# Designing a minibinder against a Borrelia DUF2634 protein

The target was a DUF2634 domain-containing protein from Borrelia, possibly a single domain of it.

Target sequence: MDIKVNDNFDCILNGGLKLIDAIEEQKQTLFLYLKLPKGSLSWDKAYGVDYDTLLKILKLRDKPRLEFFFTTIATELQLNLSNIETTYLKGRVGVSLYFTQGDFLEMEFSI

Starting binder sequence: SEVEKQFEELLESIKKTLKEAKKNGSSPKELRKLIPEQMPQVIRFFRKNNVKLTEEYADKVIKALQSV

Structure prediction before any mutation:
């Protein structure tokens, strides 16, 4: 499974307001979380992404389960999300996480 | 490079913070809260050095967390 993440990280390099900084902290935390396989932290084996379950959900193209999967992550990380959208394309699944104040993180999974 | 050396020093500081909390009996739940608390200094590092979050950087942070 190939994962591609896109966002507006480049806006960070030009400086930002403190409110933008809080969202950037959440996006960075989420990006790191998404790269952590569940069980890979010896001191916290429950932290991280269950990639086996995620891959099954993606291959089944089960939209409600996919949105619930990311909603659960957002709750665990206490993210200030306003919306989660999914887009199904041939051989690809897109997930867009929209933060309050108009910021976003987009993911694309190639399966 | 000087930037890469400074980033490795930042990672050692983050690891030390987590290792000390672990040594002092912090629960996994308390330790995982420390992760987002380290992000402001990481963001400031990127701004200071005019770099962005890459997969290579993220992998180094992940390895640092796994070593705690």
């Amino acid at each position: 499974m190939d994962i591609k993440v896109n966002d507006n990280f480049d806006c960070i390099l030009n400086g930002g307001l403190k409110l933008i900084d809080a969202i950037e902290e959440q996006k960075q935390t989420l990006f790191l979380y998404l790269k952590l396989p569940k069980g890979s932290l010896s001191w916290d084996k429950a932290y991280g992404v269950d990639y086996d379950t995620l891959l099954k959900i993606l291959k089944l193209r089960d939209k409600p389960r996919l949105e619930f999967f990311f909603t659960t992550i957002a709750t665990e990380l206490q993210l200030n999300l306003s919306n989660i959208e999914t887009t199904y394309l041939k051989g690809r699944v897109g997930v867009s996480l929209y933060f309050t104040q108009g910021d976003f993180l987009e993911m694309e999974f190639s399966i | 490079s000087e930037v890469e050396k400074q980033f490795e020093e930042l990672l050692e500081s983050i690891k030390k913070t987590l290792k000390e909390a672990k040594k002092n009996g912090s629960s996994p739940k308390e330790l995982r809260k420390l992760i987002p608390e380290q992000m402001p200094q990481v963001i400031r590092f990127f701004r200071k050095n005019n770099v962005k979050l890459t997969e290579e950087y993220a992998d180094k942070v992940i390895k640092a967390l796994q070593s705690v």

None of these binders was made or tested, so every structure and binding effect described here is a prediction.

## The helices facing the target

The first variant carried A58F, in binder helix 3. Computationally, it bound less favorably than the starting design. A58 had rested against the target's F31 and K35, whereas phenylalanine touched Q28, F31 and L32. Binder L53 lost its contact with target F31, and binder Q66 lost a hydrogen bond to target S40 while gaining a contact with L36. The ring probably crowded a site that alanine already filled well.

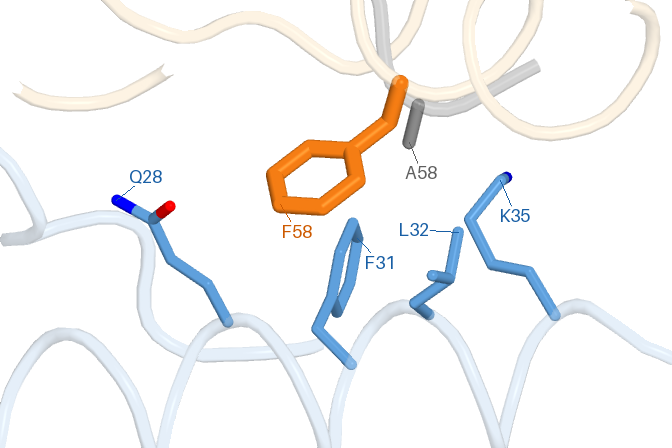
The A58F swap beside target Q28, F31, L32 and K35, with the old side chain in gray, the new one in orange and target residues in blue. These views use one predicted model apiece and draw its polar contacts as dashes; the text follows the consensus of the predictions, so the two can differ.

In helix 2, R47L was predicted to reduce binding. Arginine had formed salt bridges with the target's D21 and E24, and leucine found no lasting partner. A short, uncharged side chain cannot pair with carboxylates, which likely explained the loss.

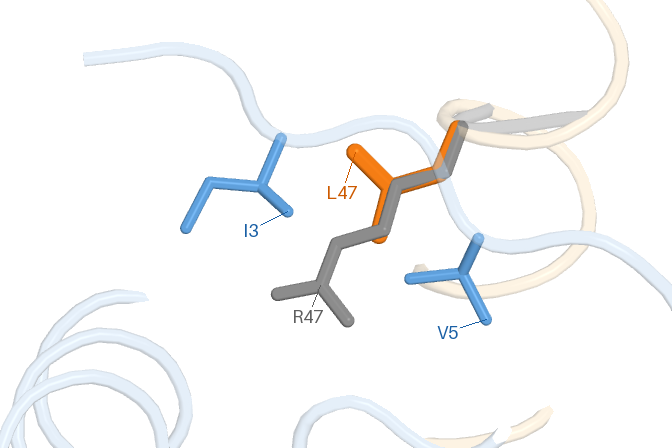
R47L with target I3 and V5, the old binder laid onto the new pose.

With I35V, also in helix 2, the binder was expected to bind worse. Isoleucine had packed against target Y47, but valine only grazed target W43. Valine is just one carbon smaller, yet that seemed enough to leave it short of these aromatic rings.

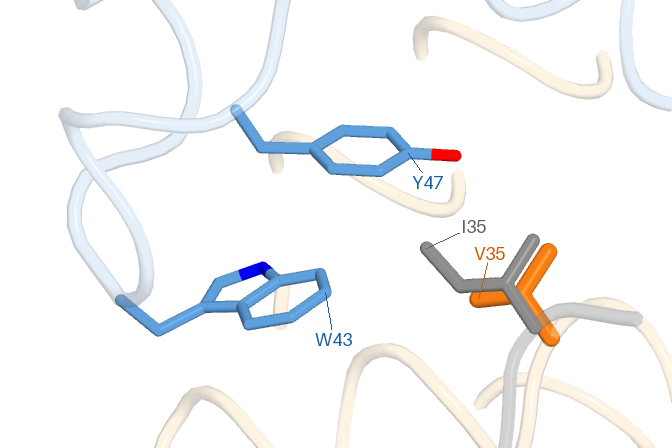
I35V near target W43 and Y47.

The variant carrying L65I, near the end of helix 3, compared unfavorably with the working design in the prediction. L65 had made a backbone hydrogen bond to target W43, while isoleucine merely brushed L41 and W43. Binder M39 gained a contact with target T29, but the binder's R32 lost its salt bridge to target E76 and its I43 lost touch with target E24. Isoleucine branches close to the backbone and may have seated the helix end differently.

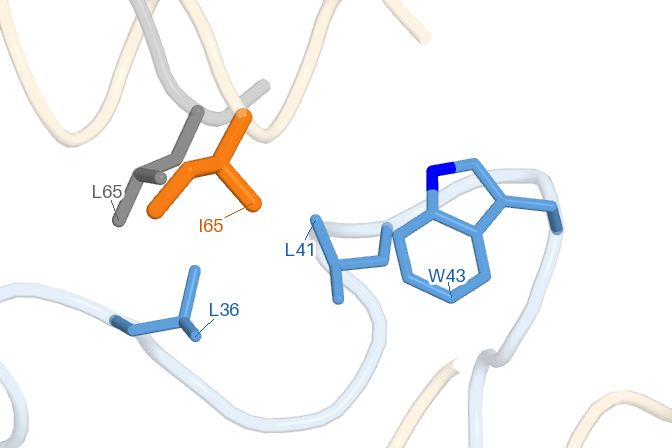
L65I beside target L36, L41 and W43.

In the same helix, I62Y sharply reduced predicted binding. I62 had nestled against the target's L32, K35 and L36. With tyrosine, no reliable bound arrangement emerged, so its contacts could not be interpreted. A large, rigid ring was probably too much for this closely fitted site.

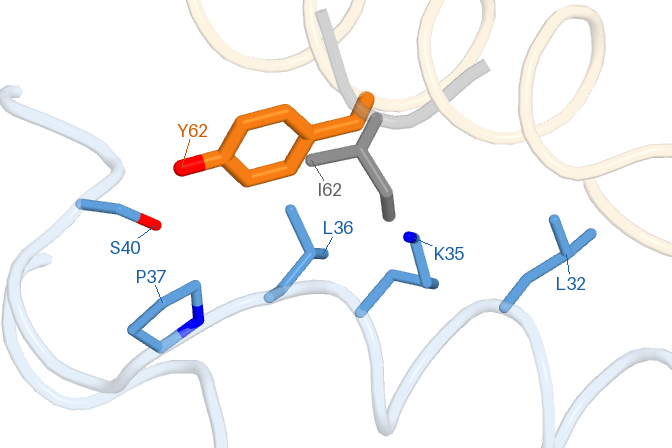
I62Y with target L32, K35, L36, P37 and S40.

## Helix 2 and the adjoining loop

When M39F was made in helix 2, the binder was expected to bind about equally well. Methionine had lain across the target's E25, Q28 and L32, and phenylalanine shifted to T29, L32 and Y33. Binder I43 gained contacts with target T29 and L32, and binder R44 paired with target E25. In exchange, the binder's P28, R32 and I43 lost their links to target D44, E76 and E24, respectively. Gains and losses apparently balanced, and the working design kept methionine.

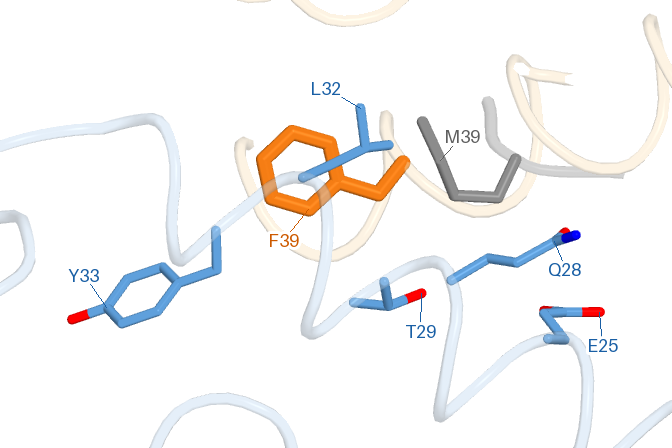
M39F among target E25, Q28, T29, L32 and Y33.

Computationally, the binder carrying R32L, earlier in helix 2, bound far less favorably than the working design. Arginine had formed salt bridges with target D44 and E76 while lying against Y47, and the leucine variant gave no trustworthy complex. Arginine offers both a positive charge for acids and a long, flat-tipped side chain for aromatic packing. That combination likely made it an anchor.

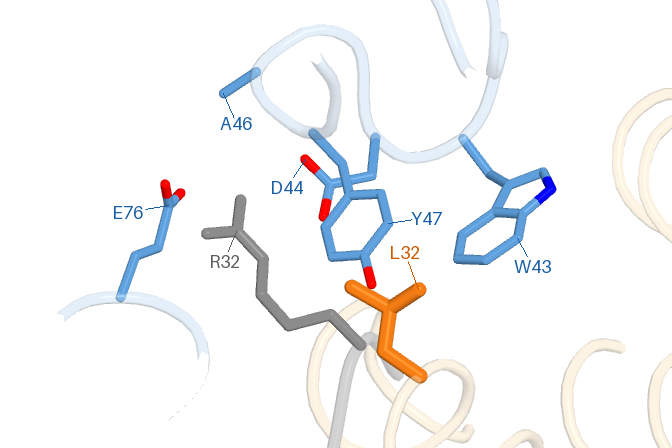
R32L near target W43, D44, A46, Y47 and E76.

Farther along helix 2, I43M left predicted binding essentially unchanged. Isoleucine had touched the target's E24 and E25, and methionine kept both while extending to D21. Extra nonpolar contact with an acidic surface seemed to be worth little, and the swap was not kept.

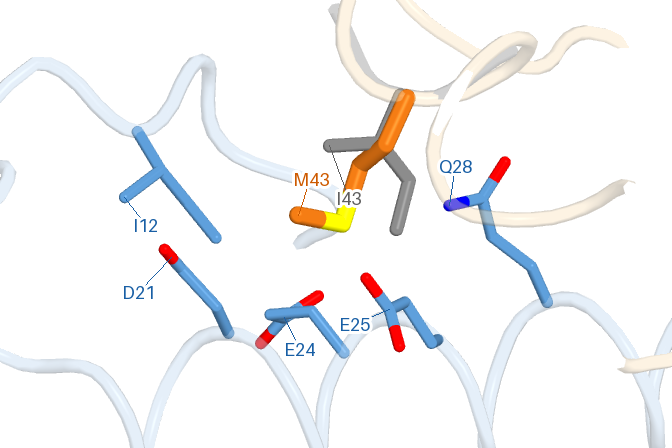
I43M with target I12, D21, E24, E25 and Q28.

With V51Y, in the loop between helices 2 and 3, the binder was expected to bind worse. Neither valine nor tyrosine made a stable contact with the target, but the neighboring binder residue K52 lost its salt bridge to target D10. The effect may have been indirect, through the shape of the loop.

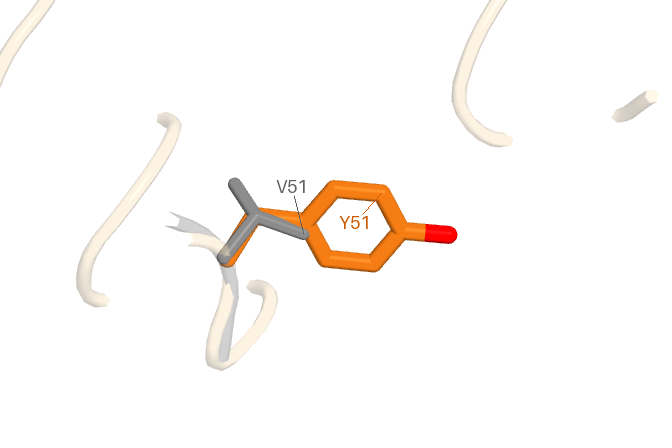
V51Y, with the old binder laid onto the new pose and no target residue close enough to draw.

Back in helix 2, the variant carrying M39L was computed to bind less favorably than the working design. Leucine touched target E25 and T29 but missed Q28 and L32, which methionine had reached. The contacts of binder I43 with target E24 and binder K52 with target D10 also disappeared. Methionine and phenylalanine had both reached the target's hydrophobic L32, so leucine may have been too short in this setting.

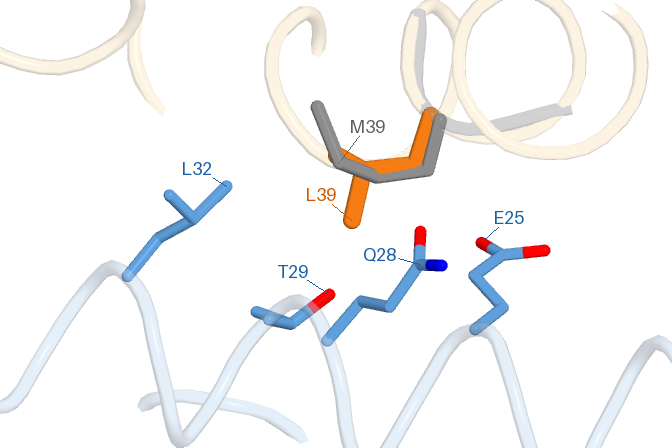
M39L beside target E25, Q28, T29 and L32.

## Helix 1 and the ends of the binding face

In helix 1, K16D was not predicted to alter binding appreciably. Neither lysine nor aspartate held a contact with the target, and the only difference elsewhere was that binder Q66 touched target L36. Even a charge reversal seemed tolerable this far from the interface. The working design retained lysine.

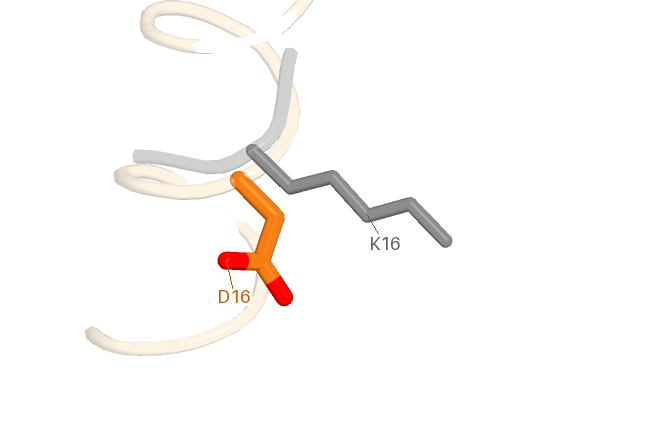
K16D, with no target residue near enough to be drawn.

When L65R was made in helix 3, the binder was expected to bind worse. The backbone hydrogen bond to target W43 survived, and binder Q66 gained a contact with target L36, so the contacts did not explain the decline. With isoleucine and arginine both falling short, leucine's particular shape and nonpolar character may have mattered here.

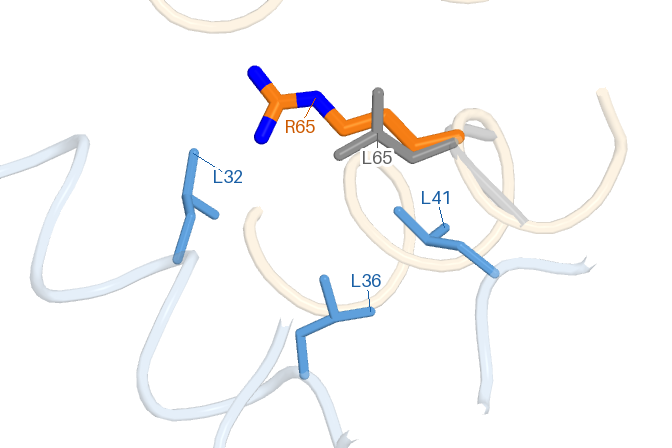
L65R with target L32, L36 and L41.

Computationally, the binder carrying R47H in helix 2 also bound less favorably than the working design. The salt bridges to target D21 and E24 were gone, and histidine made only glancing contact with target C11. Histidine is polar, but it is shorter than arginine and mostly uncharged at neutral pH. Together with R47L, this suggested that the position needed a long, positive side chain.

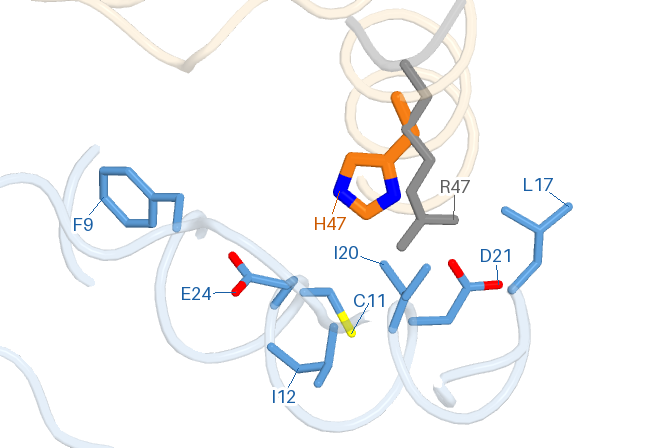
R47H with target residues including C11, D21 and E24.

Near the start of helix 2, L31Y reduced predicted binding. Both leucine and tyrosine packed against target W43, and binder L53 gained a contact with target L32. However, binder M39 and P40 both lost target E25, and binder I43 lost target E24. The larger ring may have tilted the helix away from those glutamates.

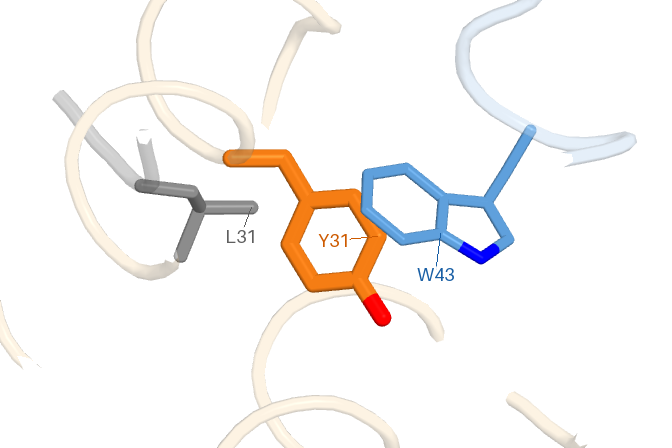
L31Y beside target W43.

## The middle of the interface and its polar rim

With P36L, in the middle of helix 2, the binder was expected to bind better. Proline had only skimmed target T29, whereas leucine packed against the target's L77 and Q78. Binder L53 also gained target L32, although binder I35 lost target Y47 and binder M39 lost target E25 and L32. Leucine probably helped by covering a partly hydrophobic patch that proline could not reach. It may also have steadied the helix, since proline lacks the backbone NH used in helical hydrogen bonds. This variant became the working design.

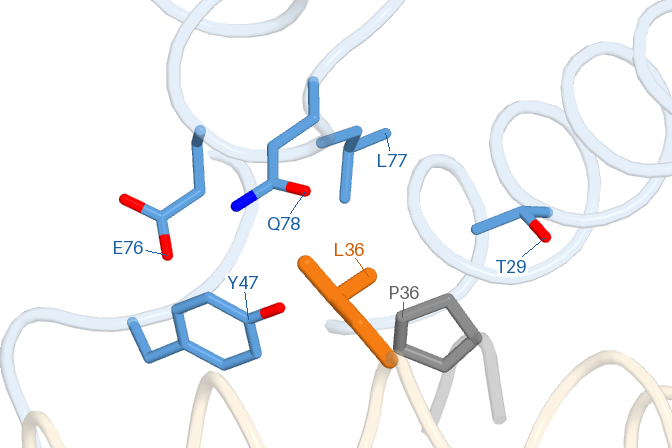
P36L with target T29, Y47, E76, L77 and Q78.

Adding I62L in helix 3 gave a variant that compared unfavorably with the new working design in the prediction. Leucine touched the target's K35 and L36, just as isoleucine now did, but binder D59 lost its salt bridge to K35. The contacts gave only a partial explanation. Considered alongside I62Y, the result suggested a site sensitive to shape as well as size.

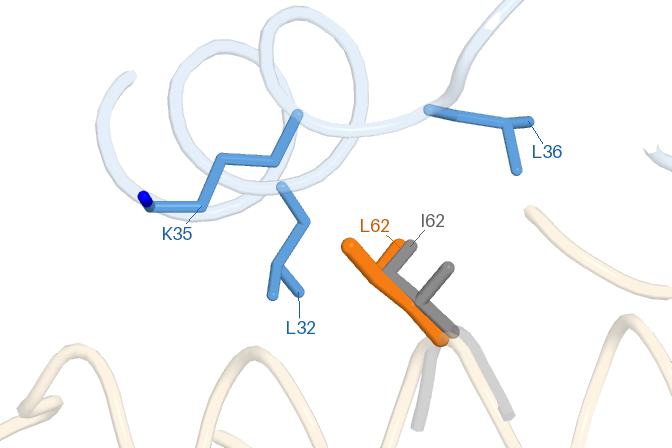
I62L against target L32, K35 and L36.

One turn earlier in helix 3, D59S had no appreciable effect on predicted binding. Serine gave up aspartate's salt bridge to target K35 and found no replacement, and binder A58 also lost contact with that lysine. Binder E55 still paired with K35, which may have made the second acid dispensable. Losing this bridge was therefore unlikely to be the whole story for I62L. The working design kept aspartate.

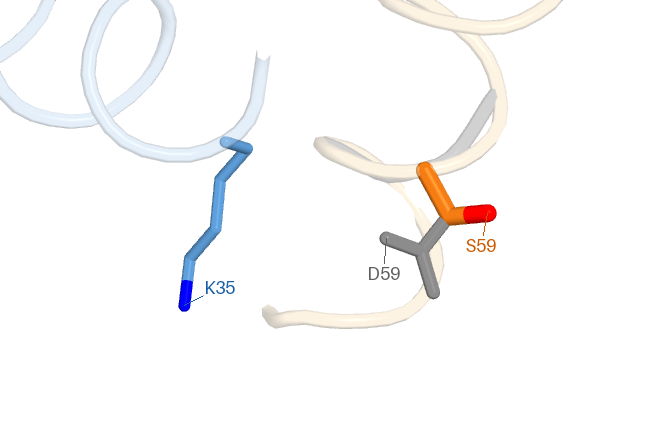
D59S near target K35.

When I43Y was made in helix 2, the binder was expected to bind better. In the working design, isoleucine had touched target E25 and Q28. Tyrosine kept both, added D21 and E24, and formed a hydrogen bond with D21. Binder M39 and P40 also gained contacts with target T29 and E25, respectively. Methionine had reached D21 in the starting design without benefit, so tyrosine's advantage likely came from its broad ring and its hydroxyl, which can donate a hydrogen bond to a carboxylate. The swap joined P36L in the working design.

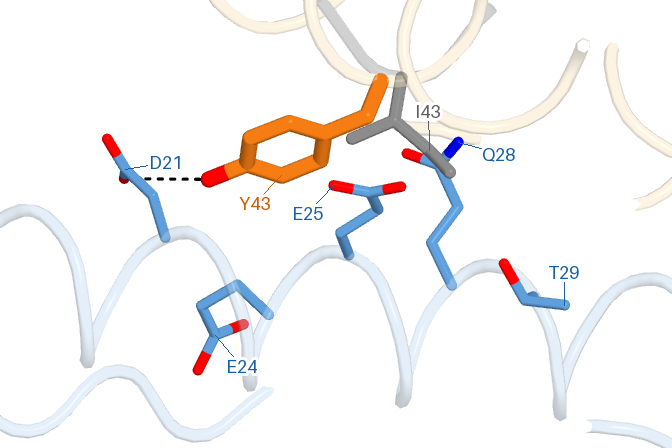
I43Y with target D21, E24, E25, Q28 and T29.

Computationally, the binder carrying P28L, at the start of helix 2, bound comparably to the working design. Leucine kept proline's contact with target D44 and added W43, but binder A58 lost target F31 and binder D59 lost its salt bridge to target K35. Unlike a mid-helix proline, one in the first turn is usually well accommodated, so there may have been little to gain. The swap was not kept.

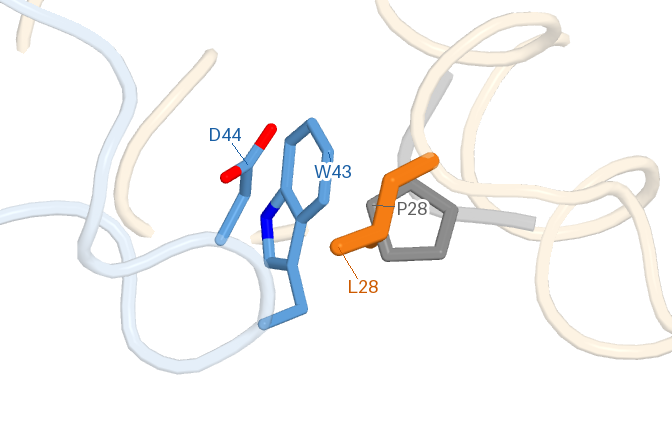
P28L beside target W43 and D44.

## What the target wanted from a binder

The best design combined P36L and I43Y. It was predicted to bind far better than the starting design, with a confidently modelled interface.

Final binder sequence: SEVEKQFEELLESIKKTLKEAKKNGSSPKELRKLILEQMPQVYRFFRKNNVKLTEEYADKVIKALQSV

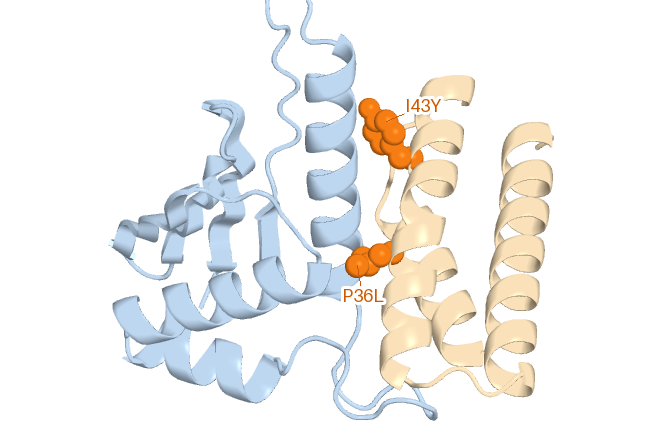
The whole final complex, with the target in pale blue, the binder in pale orange and the side chains that differ from the start as orange spheres.

The predictions favored a helix 2 with arginine near each end: binder R32 for the target's D44, E76 and Y47, and binder R47 for the acidic patch around D21. Between them, they favored leucine at binder position 36 to cover target L77 and Q78, and tyrosine at position 43 to lie along the acidic patch and hydrogen bond to D21. Binder L31 and I35 supplied medium-sized nonpolar packing around target W43. At binder position 39, methionine or phenylalanine served better than leucine in the starting design.

On helix 3, the predictions favored a close fit against the target's F31, K35 and L36, with a small alanine at binder position 58 and isoleucine at 62. Leucine was preferred at 65. Binder positions 16, 28 and 59 tolerated the swaps tried.

The changes the predictions argued against were removing either arginine, putting bulky rings at binder positions 31, 51, 58 or 62, and assuming that similar aliphatic residues were interchangeable at 35, 62 or 65.